Biochemist: Which surface of the target does this minibinder cover? The target is an SCP2 sterol-binding domain-containing protein from an unclassified Aureispira.

Target sequence: MTAKEFILGFPDRINPESLEGKGDTCFHFKISGDGGGEFTAVIKGNEFSVVEGLENEAKCVITTSDKVLMAIINREQNPMTAVMFGKLKISNLNEMTKFAKPLGLM

Starting binder: GPVEVDYEVAEDDDGEVWAQIEFKIDDITIYVFAYGYKKSEIEDVLGGNIEALIKFLEKQLKEVEKEGDDEEERKYKKKLKKLIKKLKELAKQ

Co-folded model of the target and the binder:
Amino acid sequence: MTAKEFILGFPDRINPESLEGKGDTCFHFKISGDGGGEFTAVIKGNEFSVVEGLENEAKCVITTSDKVLMAIINREQNPMTAVMFGKLKISNLNEMTKFAKPLGLM
Amino acid sequence: GPVEVDYEVAEDDDGEVWAQIEFKIDDITIYVFAYGYKKSEIEDVLGGNIEALIKFLEKQLKEVEKEGDDEEERKYKKKLKKLIKKLKELAKQ
Repeated sequence: MTAKEFILGFPDRINPESLEGKGDTCFHFKISGDGGGEFTAVIKGNEFSVVEGLENEAKCVITTSDKVLMAIINREQNPMTAVMFGKLKISNLNEMTKFAKPLGLM
Repeated sequence: GPVEVDYEVAEDDDGEVWAQIEFKIDDITIYVFAYGYKKSEIEDVLGGNIEALIKFLEKQLKEVEKEGDDEEERKYKKKLKKLIKKLKELAKQ
């Protein structure tokens, strides 16, 4: 599974109950490498959608490579050390703490 | 002081503390991500307690030594060791 396929598949994997009470948000994903791309994930009400491209104004921007993202998802890379090593950048920690577990990133 | 610190701290829904910290001493810049720490421990580090900072960074070094040893990881470990050494020298003054 590529990082692009994983990100575009978020709406099919998210438990809608995990989004309750967290409010509206928008993430940008900037994923380098051949399996990556740029994506916008929007939570509005209890609906979750993902599109290719950078649309809307994001509250949080996640920047990494396709390989690092999939290594984190597959539990092969510790996300905390990925940040330390500069392999993962999180622009808004408060927003990330709300959605990291629903998104499967922690 | 000799250590410049820029940081973001957050608490998740489970009550666990997350922190992204940038430390800068001379020409050394290092990024640390802390998870599962008590809020008071992070506050001591950010408040300039040099002994708390040394202990915190030594714990981070142990965590990163569990990882692989690619070029980026090796450079990070070397920077972190240099930083700890400089802080220990400062603590003697």

Structural biologist: A largely helical, hydrophobic patch. The binder's sheet lies across target M80, V83, M84 and L93, its helices meet F85, and its acidic residues pair with K22, K87 and K101. All the structures and binding effects we discuss are computed, not measured.

Biochemist: Round one is E63L, at a helix 2 glutamate with no stable target contact. Keep, cut, or indifferent?

Structural biologist: Indifferent; predicted binding is flat. Leucine reaches target M80 and T81, apparently to little benefit. The starting design remains the template, our best so far.

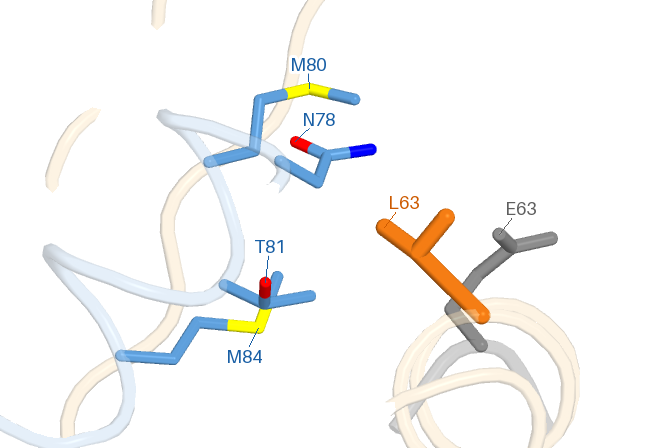
E63L near target N78, M80, T81 and M84, with the old side chain gray, the new one orange and target residues blue. Only one of the repeated predictions is pictured each time, with dashes for its possible hydrogen bonds; the text follows the consensus of the predictions, so the two can differ.

Biochemist: A19V/Y31K changes a strand 2 alanine grazing target L93 and a strand 3 tyrosine grazing V83 and M84. Which binds more strongly, variant or template?

Structural biologist: Neither; they look equivalent in the predictions, so the template stays. Both new side chains remain peripheral. Binder Q20 loses its contacts with target I90 and L93, at no evident net cost.

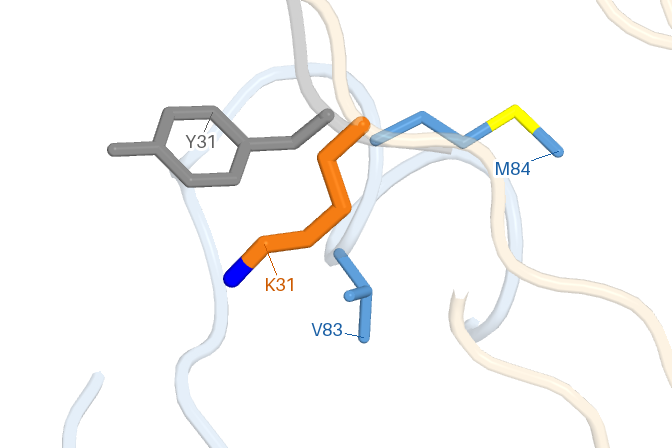
Y31K beside target V83 and M84.

Biochemist: S40K replaces a helix 1 serine that makes no lasting target contact. Positive, negative, or null for affinity?

Structural biologist: Null, by prediction, and it isn't kept. Lysine doesn't engage the target either, which probably explains it.

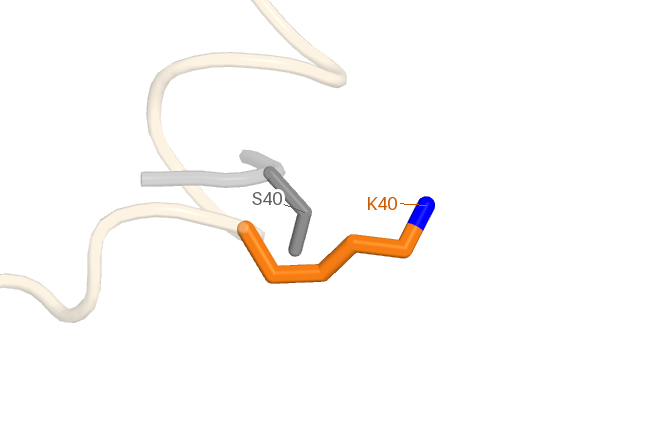
S40K, with no target residue near enough to draw.

Biochemist: On strand 2, Q20 hydrogen-bonds to the backbone of target I90 and touches L93. On strand 3, F33 rests against target M80, V83, M84 and L93. Your call on Q20E/F33L?

Structural biologist: Cut; predicted binding worsens. Glutamate loses the hydrogen bond, leucine holds only M80 and V83, and binder E8 lets go of L93. Either a smaller hydrophobe or a charge beside this oily patch could be responsible.

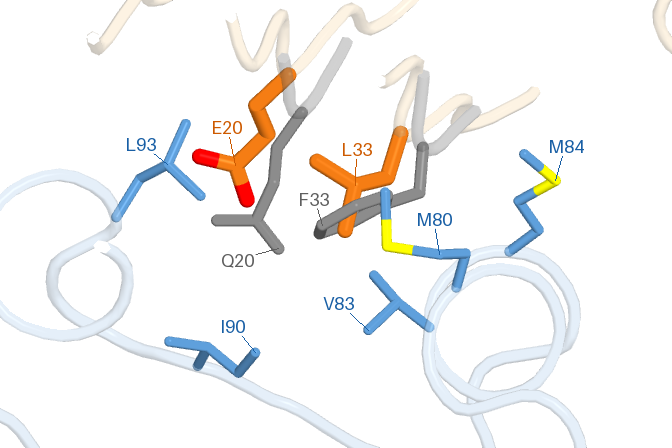
Q20E/F33L with target M80, V83, M84, I90 and L93.

Biochemist: Rank V3I/W18M against the template. V3 is in a loop off the interface, while W18, on strand 2, covers target L93, T97, A100 and M106.

Structural biologist: The variant is predicted to be stronger and becomes the template. I3 makes no stable contact, and M18 trades A100 for M96. Binder F33 gains target I90 and M106 but leaves M84, while binder Y35 gains K101. Flexible methionine may let the sheet settle better than a bulky indole does, though neither substitution is tested alone.

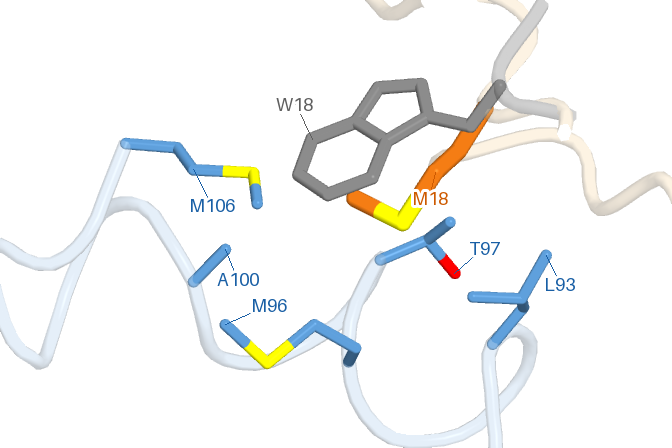
W18M among target L93, M96, T97, A100 and M106.

Biochemist: F33 now touches target M80, V83, I90, L93 and M106. How do you rate F33V?

Structural biologist: Strongly negative for predicted affinity, so phenylalanine stays. Valine meets M80, V83 and M84 but misses I90, L93 and M106. It is probably too short to span the patch.

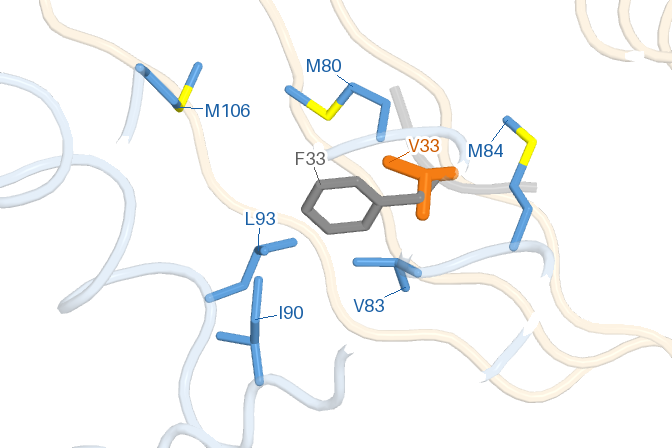
F33V facing target M80, V83, M84, I90, L93 and M106.

Biochemist: A19 skims target L93, and E72, in helix 3, skims F85 and K87. Give me a call on A19G/E72R.

Structural biologist: Cut; computed binding is far worse. Arginine does lie against F85 and hydrogen-bond to its backbone, but binder E8, F33 and Y35 lose target L93, I90 and K101, respectively. Glycine may loosen the strand, or arginine may repel K87; the pair doesn't separate those possibilities.

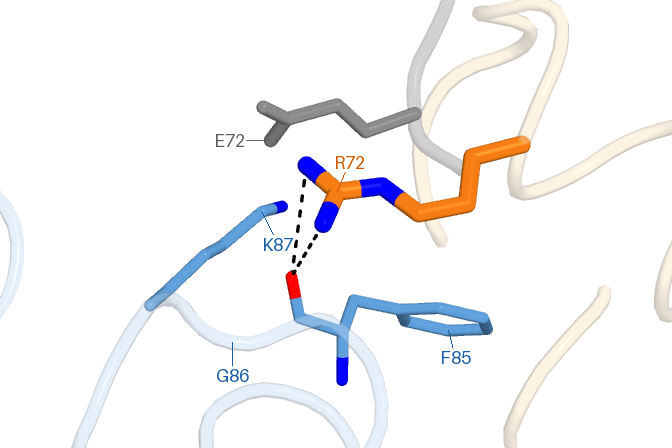
E72R beside target F85, G86 and K87.

Biochemist: D12, on strand 1, leans on target T97. Which binds more strongly, D12L or the template?

Structural biologist: The template, by a wide predicted margin. Leucine still touches T97, but binder D13 loses its salt bridge to target K22, and contacts with M96 and K101 slip elsewhere. An acid plausibly suits this lysine-flanked edge better.

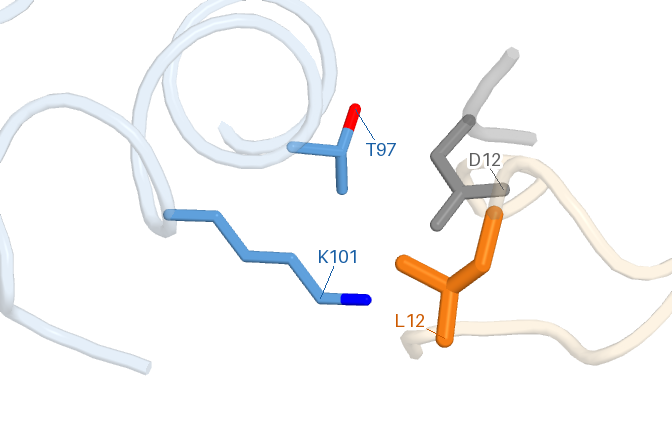
D12L near target T97 and K101.

Biochemist: Rate Y35L/E72T. Y35, on strand 3, contacts target M80, K101 and M106, while E72 only brushes F85 and K87.

Structural biologist: Negative, the prediction says, so it is dropped. Threonine gains contact with F85, but leucine loses K101 and scarcely reaches M80 or M106. I suspect the missing ring, although threonine could contribute.

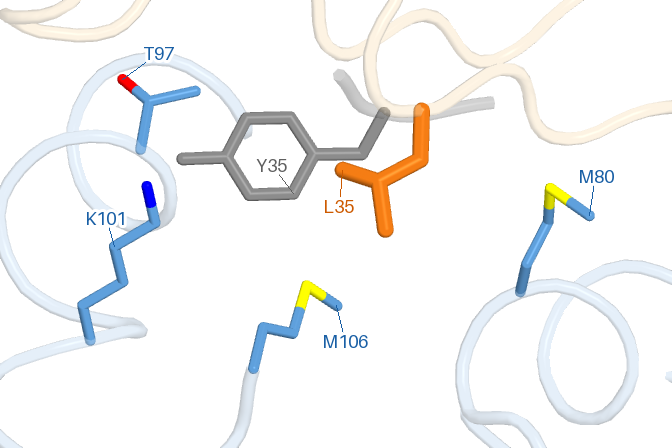
Y35L with target M80, T97, K101 and M106.

Biochemist: A34, on strand 3, grazes target M80, and Q60, in helix 2, sits against M84. Keep A34V/Q60Y, cut it, or indifferent?

Structural biologist: Cut; modelled binding falls sharply. Both replacements touch what their predecessors do, while binder Y35 loses M80. Extra bulk might disturb the fit, but the contacts don't explain so large a drop.

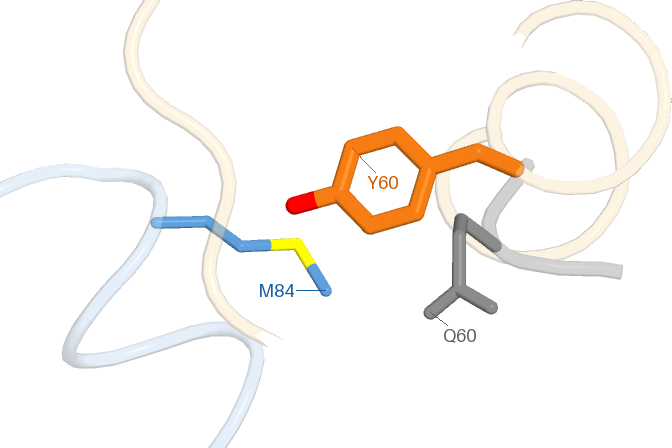
Q60Y beside target M84.

Biochemist: Rank E16Y/F33Y against the template. E16, on strand 2, forms a salt bridge with target K101, and F33 spans the central hydrophobic patch.

Structural biologist: They are predicted to be about equal, so the template stands. Y16 loses the bridge, though binder Y35 gains a hydrogen bond to K101. Y33 contacts target M80, V83 and M84, much as valine does, so contacts alone don't explain why it fares better. An aromatic ring may fill the space more fully.

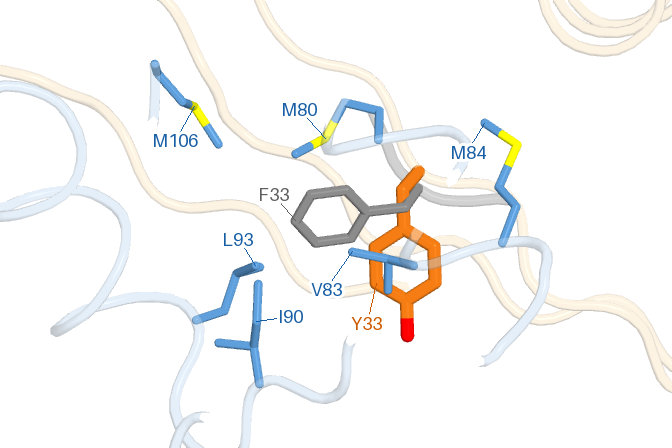
F33Y facing target M80, V83, M84, I90, L93 and M106.

Biochemist: E16S/Y31R replaces that same bridging glutamate and a tyrosine at the fringe of target M84. Positive, negative, or null?

Structural biologist: Null for expected affinity, and neither is carried forward. Serine gives up K101, and arginine merely skirts V83 and M84. That bridge seems dispensable, perhaps because other binder acids lie nearby.

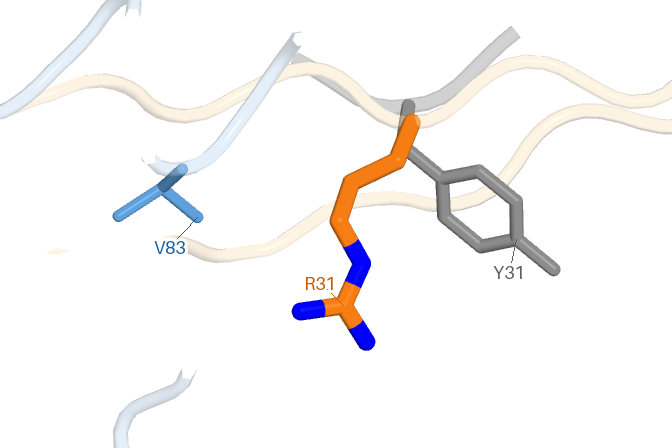
Y31R near target V83.

Biochemist: What's your call on A19V/Y76F? A19 lightly touches target L93, and Y76, in helix 3, lies against M84 and F85.

Structural biologist: Keep; predicted binding improves, making this the template. Both positions retain their contacts. Binder V32 gains M84 as Q60 leaves it, and binder F33 loses L93. Removing the hydroxyl may suit the nonpolar M84 and F85. A19V shows no gain alongside Y31K, which hints at Y76F without isolating it.

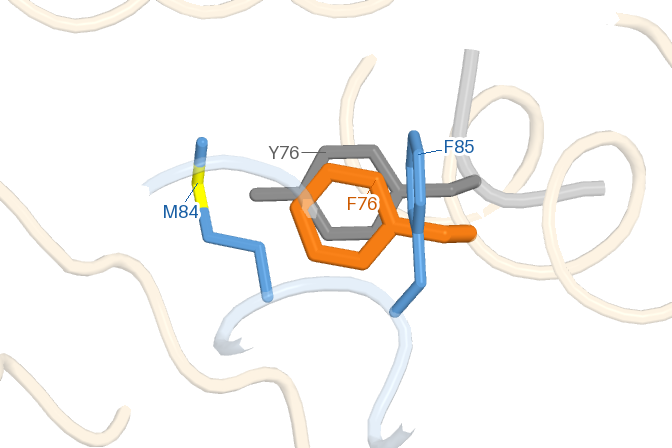
Y76F against target M84 and F85.

Biochemist: A10, on strand 1, touches target L93 and N94, and F33 now covers M80, V83, I90 and M106. How does A10L/F33Q rank?

Structural biologist: The template is predicted to bind far more strongly. Leucine adds target T97, but glutamine retains only V83. A polar amide in the hydrophobic center is the likelier cause, though crowding by leucine remains possible.

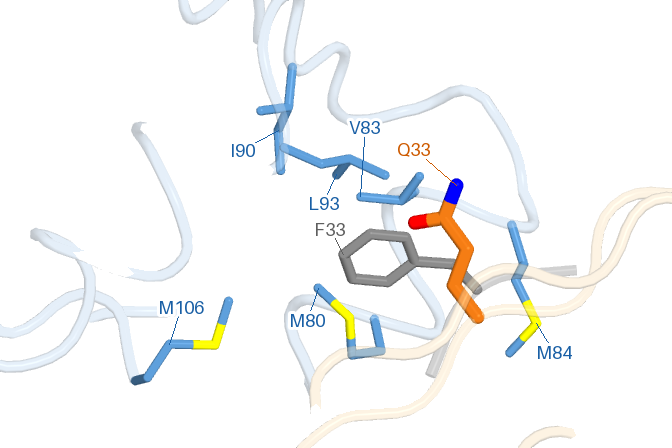
F33Q facing target M80, V83, M84, I90, L93 and M106.

Biochemist: In this template, Q20 only grazes target V83 and L93. Rate Q20N.

Structural biologist: Positive for predicted affinity, and it joins the template. Asparagine just brushes L93, while binder F33 regains L93 and releases I90. The shorter amide may give that ring room to settle, though so small a rearrangement is an uncertain explanation.

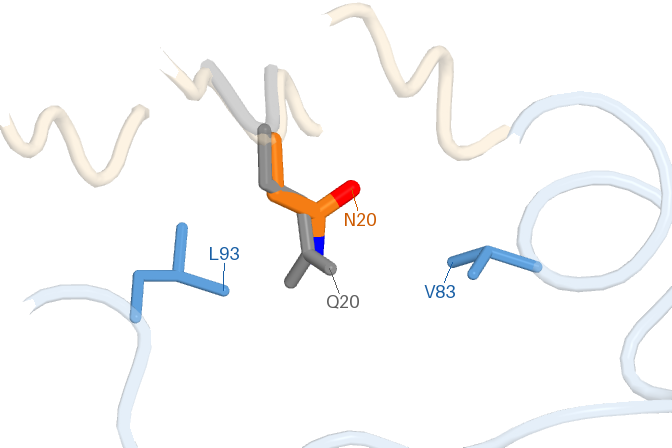
Q20N near target V83 and L93.

Biochemist: Y35 contacts target M80, K101 and M106. E67, in a binder loop, hydrogen-bonds to target T81 and rests on T81 and F85. Your call on Y35Q/E67T?

Structural biologist: Cut; predicted binding is much weaker. Glutamine holds only M80, and threonine loses T81 and hardly reaches F85. Two parts of the interface lose contact together, and either could account for the drop.

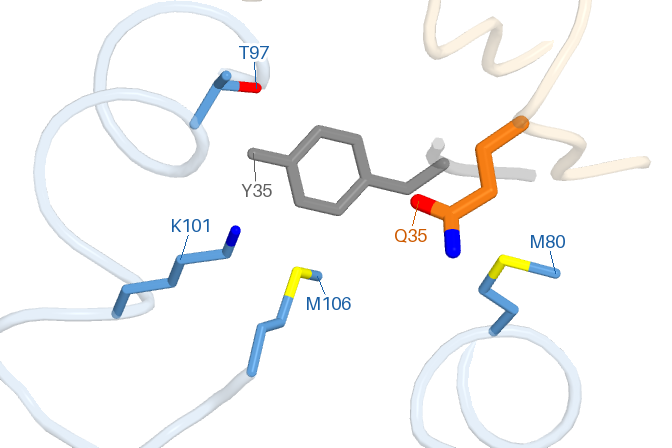
Y35Q with target M80, T97, K101 and M106.

Biochemist: Which design comes out best overall?

Structural biologist: The one carrying V3I/W18M/A19V/Q20N/Y76F. It is predicted to bind far better than the start, with a confidently modelled interface.

Final sequence: GPIEVDYEVAEDDDGEVMVNIEFKIDDITIYVFAYGYKKSEIEDVLGGNIEALIKFLEKQLKEVEKEGDDEEERKFKKKLKKLIKKLKELAKQ

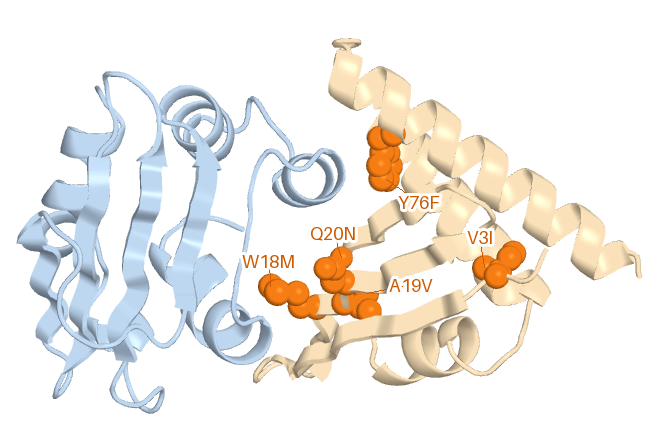
The final complex, with the target pale blue, the binder pale orange and side chains that differ from the start as orange spheres.

Biochemist: So what does this target want from a binder?

Structural biologist: The predictions favor a well-fitted hydrophobic center. That means an aromatic ring at binder position 33 over target M80, V83, L93 and M106, with a small amide nearby at binder position 20. With less certainty, since these come from paired substitutions, they favor methionine at 18 reaching target M96, tyrosine at 35 spanning M80 and K101, and phenylalanine at 76 against M84 and F85.

At the rim, they favor keeping binder D12 beside target T97 and K101, and probably binder E67 on T81. Other binder acids pair with target K22, K87 and K101, though E16 looks replaceable. They argue against small or nonaromatic polar residues at 33 and leucine at 12, and more tentatively against losing the ring at 35, glycine at 19, or added bulk at 34 and 60. An extra contact, like leucine's at 63, need not improve predicted binding.